Client: What surface does this minibinder cover on its target, a BMC circularly permuted domain-containing protein from the Terrabacteria group?

Target sequence: MECRIIKSPGEGTLAILNRRKGSGPRAELDAPDAIGLVQGKLIEMVCAADIAEKAVGVTVEDIRGSCPQNMIMLAIFGDTASVLAAIEEIKRREKNKEW

Starting binder: SLMKYLEEYSAIFDRMAELLKNGASEEEIRATVEAAEAVLKRLKEKGYEKIAAFIKRIFRNQFMNQ

Structure prediction before any mutation:
């Protein structure tokens, strides 16, 4: 499982991710302070999405395209502290096998 | 259990990726889609409708229509 954090994402980055949201582009257009990217196998990403959905102050979407056919990417949107907290909880549960 | 259904769906997801990579027949592709749908139906019957909708969307976006 691979995790990355984009702080203060640029307008172009946001536009690319918004077009690739699995649910389709959202009407909500507030620029987030940070974007967490998580990539892995289907089971890992279902678990990671559930964790992010329950986390405070973030939203989560699957991201279409670019990934190898058997890998899934999630984007986690929110303020920097909230995105970091969600990413750390996902990493902690993966490491400890607590999914 | 939920984990059993997710493991089953994950195996079908990986099989679909392999079939498309290797240029499998229409019959093999159709059978794999039907297997995926059967797992989704069982997830919904067990009350996992949000999870079923989520993994169905991922499968469609990855393999069916972008």
């Amino acid at each position: 499982m691979e995790c990355r954090i984009i702080k203060s994402p640029g307008e172009g980055t946001l536009a690319i991710l918004n077009r690739r949201k699995g649910s389709g582009p959202r009407a909500e257009l507030d620029a987030p302070d940070a974007i967490g990217l998580v990539q892995g196998k289907l089971i890992e990403m279902v678990c990671a999405a559930d964790i992010a959905e329950k986390a405070v102050g973030v939203t989560v979407e699957d991201i279409r395209g670019s990934c190898p056919q058997n890998m899934i990417m999630l984007a986690i949107f929110g303020d920097t502290a909230s995105v970091l907290a969600a990413i750390e909880e996902i990493k902690r549960r993966e490491k400890n096998k607590e999914w | 259990s939920l984990m059993k259904y997710l493991e089953e769906y994950s195996a079908i997801f990986d099989r679909m990726a392999e079939l498309l990579k290797n240029g499998a027949s229409e019959e093999e592709i159709r059978a794999t889609v039907e297997a995926a749908e059967a797992v989704l139906k069982r997830l919904k019957e067990k009350g996992y409708e949000k999870i079923a909708a989520f993994i169905k969307r991922i499968f469609r976006n990855q393999f069916m229509n972008q």

Consultant: It covers a hydrophobic helix face bearing L42, I43 and V46, plus neighbouring strands and loops. Binder helix 1 rests L6, Y9, S10 and F13 there, while helix 3 adds F54 and I58 and reaches the target's loops through N61 and Q62. All structures and changes in binding here come from computation, not measurement.

Client: What do the binder mutations F13V and N61D do?

Consultant: They are predicted to weaken binding and are dropped. F13 lay against target L42, N70 and I72, and N61 hydrogen-bonded to target G22's backbone. The variant cannot be placed reliably, but valine may be too small to replace the ring.

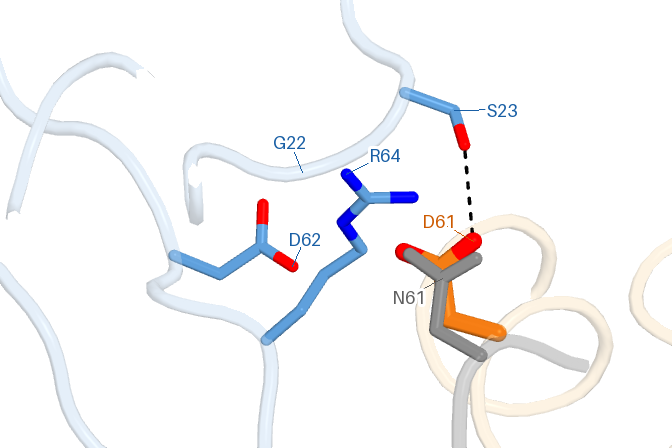
N61D near target G22, D62 and R64, with the old side chain gray, the new one orange and target residues blue. Each close-up shows one of several predicted models, with close polar atoms joined by dashes; the text goes by what most predictions agree on, which may be fewer bonds.

Client: What about S10P, A17L, L20A and N61Y?

Consultant: This set is predicted to impair binding, so the starting design stays. No dependable binding mode emerges. Proline may distort helix 1 where S10 met target I43, though any of the four could contribute.

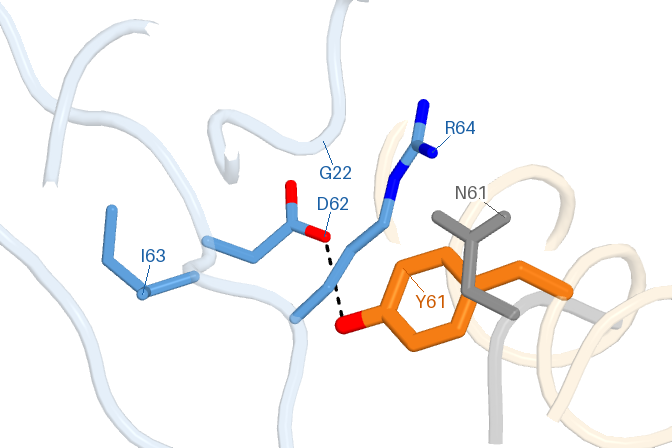
N61Y beside target G22, D62 and R64.

Client: And F63Y alone, in helix 3?

Consultant: It is predicted to weaken binding and is discarded. F63 only grazed target Q69, and the variant's placement is uncertain, so the contacts leave this unexplained.

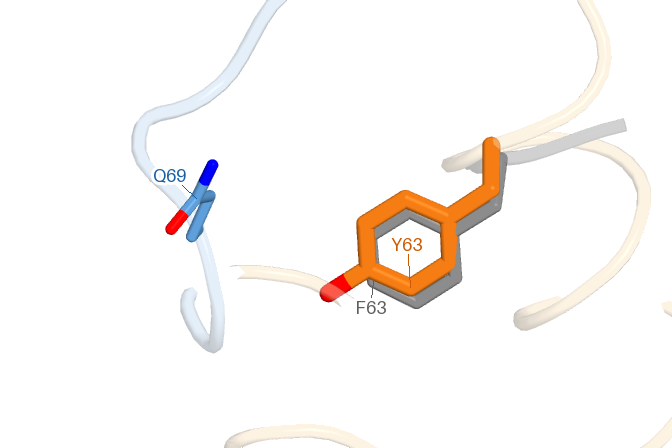
F63Y with target Q69.

Client: Does reversing a charge in helix 1 with E7K matter?

Consultant: Predicted binding is about the same, so E7 remains. Lysine leans on target I43, which glutamate only brushed, without evident benefit.

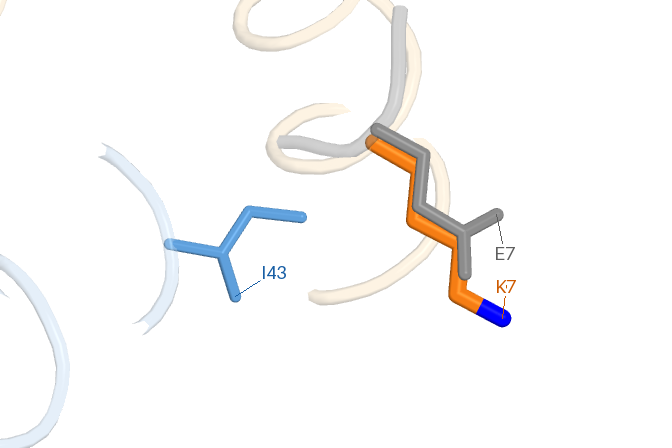
E7K beside target I43.

Client: How does I58L fare?

Consultant: It is predicted to strengthen binding, giving the best design so far. Leucine touches the same target L42, D62 and I72, while binder S10 gains target L42 and binder D14 forms a salt bridge with target K41. Moving the side chain's branch point may let the helices settle better.

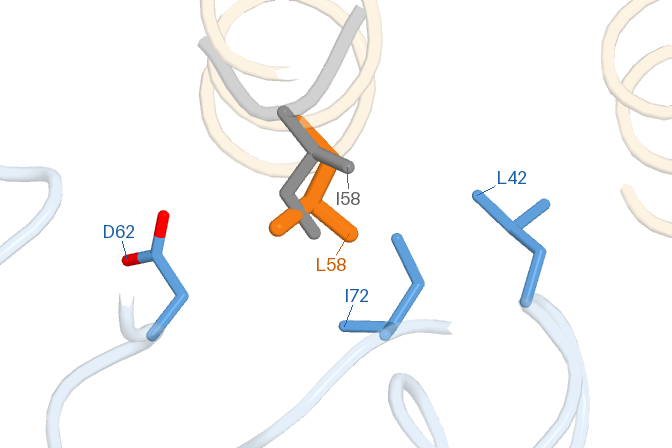
I58L among target L42, D62 and I72.

Client: Suppose I55A and Q62H are added in helix 3?

Consultant: The pair is predicted to improve binding and is kept. Position 55 still only skims the target, and histidine gives up glutamine's hydrogen bonds to the backbone of target P68 and Q69. However, binder M3 gains target I43 and C47, and binder L6 also gains I43. Alanine may allow a closer fit, but neither mutation is tested alone.

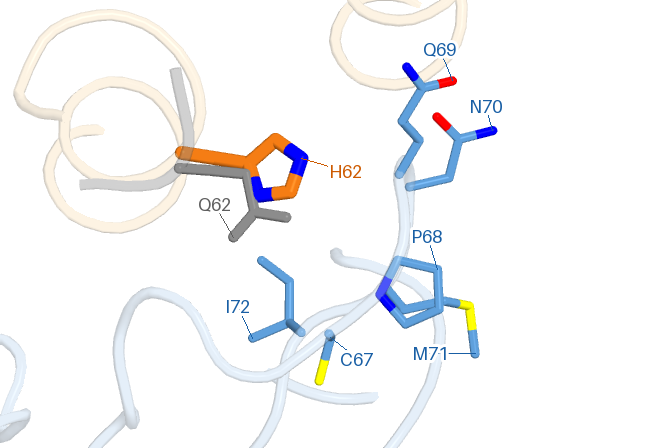
Q62H by target P68, Q69, N70 and M71.

Client: What happens with S10Q, F13S, A17K and F54L?

Consultant: Together they are predicted to weaken binding, and the set is dropped. Serine largely loses F13's contacts with target L42, N70 and I72, while L54 keeps target A49 but trades V46 and D62 for D50. Positions 10 and 17 keep similar partners, so lost hydrophobic cover is a plausible cause.

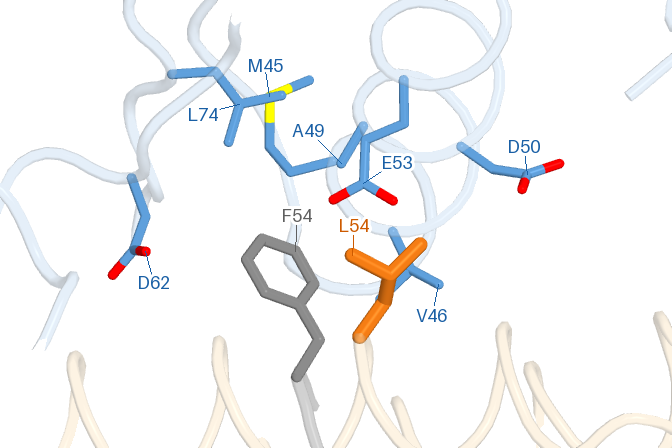
F54L with target V46, A49, D50 and D62.

Client: And Y9L with F54M?

Consultant: These are predicted to impair binding severely, and neither is retained. Y9 covered target L42, and F54 met target V46, A49 and D62. Removing both rings may loosen both helices' fit, although the new contacts cannot be trusted.

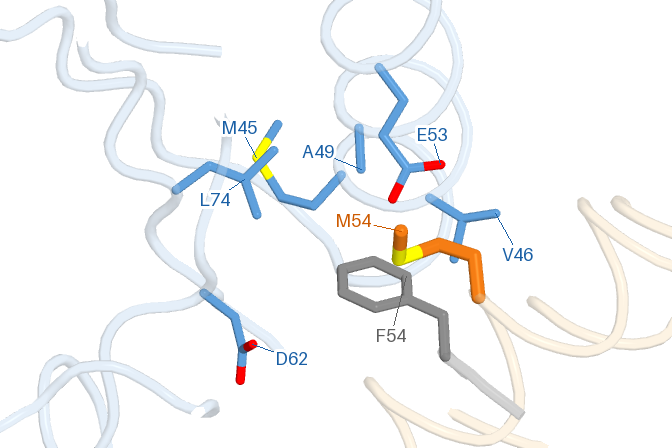
F54M near target V46, A49 and D62.

Client: What about L6F and F13R in helix 1?

Consultant: They are predicted to weaken binding greatly and are set aside. The variant finds no convincing placement. Arginine brings charge to hydrophobic target L42 and I72, and phenylalanine may crowd the spot L6 filled against target I43 and V46.

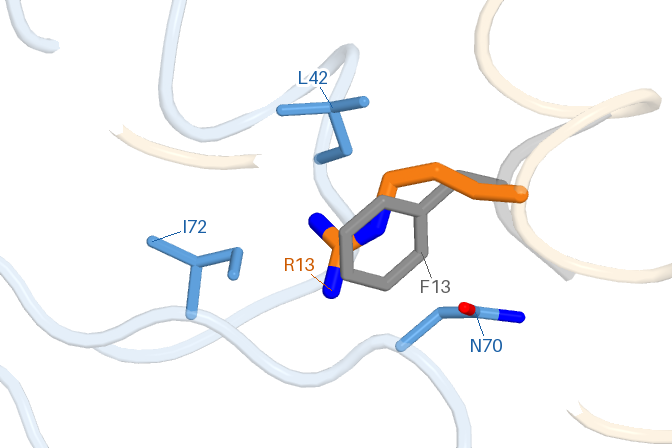
F13R with target L42, N70 and I72.

Client: What does S10Q do by itself?

Consultant: Alone, it is predicted to strengthen binding, and it joins the best design so far. Serine hydrogen-bonded to target I43's backbone; the longer glutamine reaches the backbone of both L42 and I43. Binder H62 also gains a hydrogen bond to target N70 and contact with I72. The earlier set containing S10Q therefore probably suffered from its other mutations.

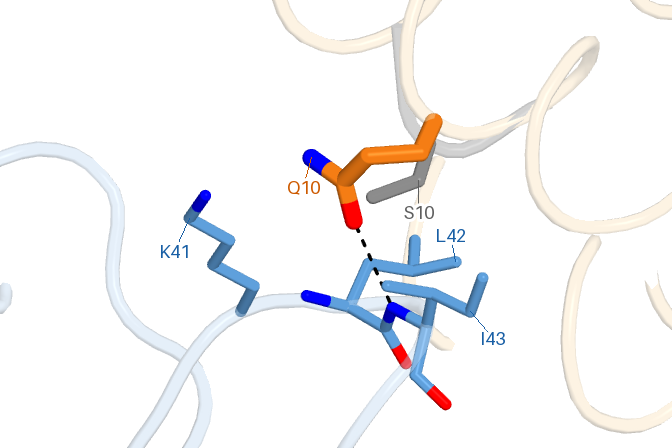
S10Q beside target K41, L42 and I43.

Client: How about Y9F with A55L?

Consultant: This pair is predicted to impair binding sharply, so Y9 and A55 stay. Both new residues touch target L42, but binder M3 loses target C47 and W99. Leucine's bulk may shift the binder, or the tyrosine hydroxyl may matter.

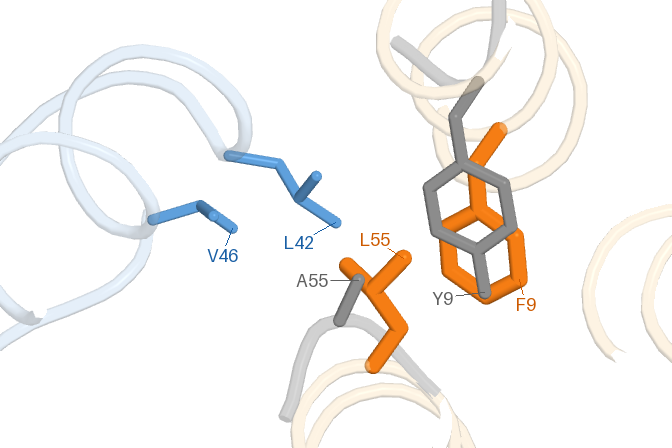
A55L and Y9F near target L42 and V46.

Client: And E7R?

Consultant: It is predicted to leave binding essentially unchanged and is not adopted. Arginine rests on target I43 as glutamate does by this stage. Along with E7K, this suggests that charge matters little here.

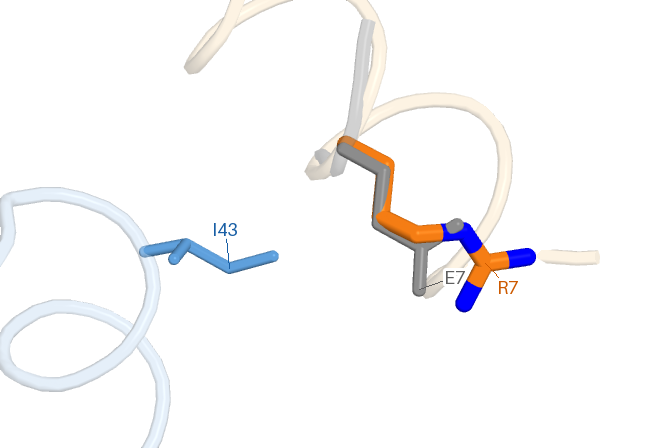
E7R next to target I43.

Client: What comes of L2P, I29L, K50R and F54I?

Consultant: They are predicted to improve binding, and all four carry forward. In helix 3, K50 paired with target E53, whereas arginine bridges both D50 and E53, despite the target's positive K54 nearby. I54 keeps target V46 and A49, exchanging D62 for D50 and E53. Binder positions 2 and 29 make no lasting target contact, so the helix 3 pair seems the likelier cause, though nothing isolates it.

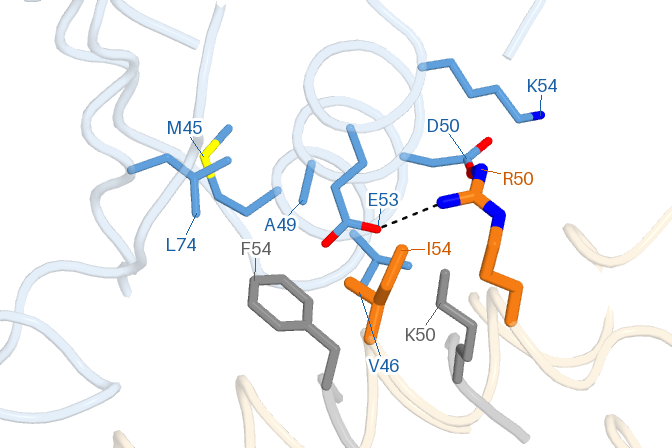
F54I and K50R with target V46, A49, D50, E53 and K54.

Client: Do T32A and I51T change anything?

Consultant: Predicted binding holds about level, and neither is taken up. Binder position 32, in helix 2, is off the interface. T51 loses isoleucine's contact with target D50 and just brushes V46, suggesting that contact is dispensable.

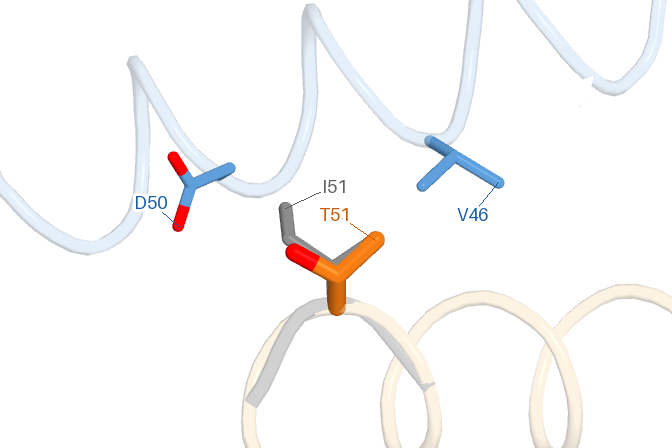
I51T near target V46 and D50.

Client: What about M3V, L20N, I54H and Q66E?

Consultant: The combination is predicted to weaken binding greatly and is rejected. Valine loses most of M3's reach to target I43, C47 and W99, and E66 leaves target R64. H54 keeps its neighbours and hydrogen-bonds to target E53, but binder R57 loses its salt bridge there. L20 hardly touched the target, so the other losses probably matter more.

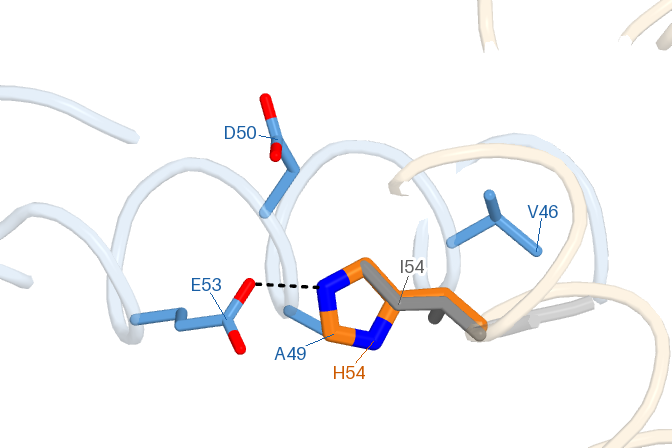
I54H among target V46, A49, D50 and E53.

Client: And E7D, Q10K, D14P and A55G?

Consultant: They are predicted to impair binding heavily, leaving the best design so far unchanged. With no reliable arrangement to inspect, the reasons are tentative. Lysine may forfeit Q10's bonds to the backbone of target L42 and I43, while proline and glycine tend to destabilize helices.

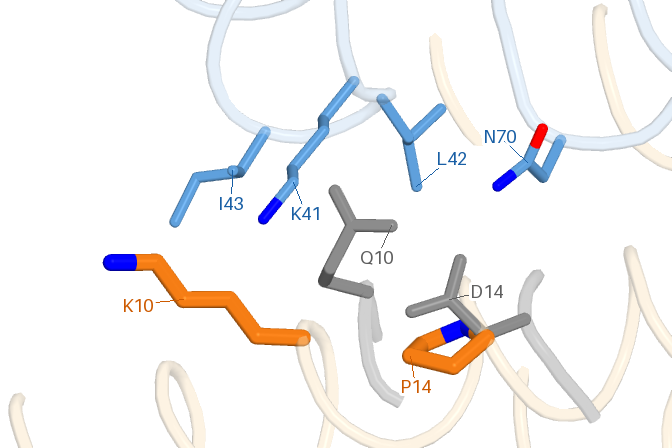
Q10K and D14P, overlaid on the earlier design's pose, with target K41, L42, I43 and N70.

Client: Which design is best overall?

Consultant: The one carrying L2P, S10Q, I29L, K50R, F54I, I55A, I58L and Q62H. It is predicted to bind far better than the start, with a confidently modelled interface.

Its sequence: SPMKYLEEYQAIFDRMAELLKNGASEEELRATVEAAEAVLKRLKEKGYERIAAIAKRLFRNHFMNQ

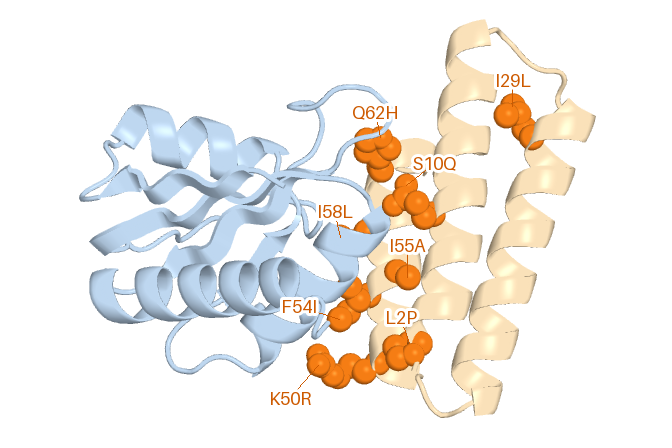
The whole final complex, with the target pale blue, the binder pale orange and side chains that differ from the start as orange spheres.

Client: So what does this target want from a binder?

Consultant: The predictions favor hydrophobic cover over target L42, I43 and V46, supplied by binder M3, L6, the aromatic Y9 and F13, and the aliphatic I54 and L58, with a small alanine at 55. Around that patch, they favor glutamine at binder position 10 to bond with the target's backbone, and arginines at 50 and 57 facing the target's acidic D50 and E53. Binder N61 and H62 add hydrogen bonds to target D62 and Q69.

Only I58L and S10Q show predicted gains on their own; most other preferences are inferred from combined mutations. With that caution, the predictions argue against small or charged residues at binder position 13, shortening M3, leucine at 55, tyrosine at 63, and proline or glycine in the middle of the contacting helices.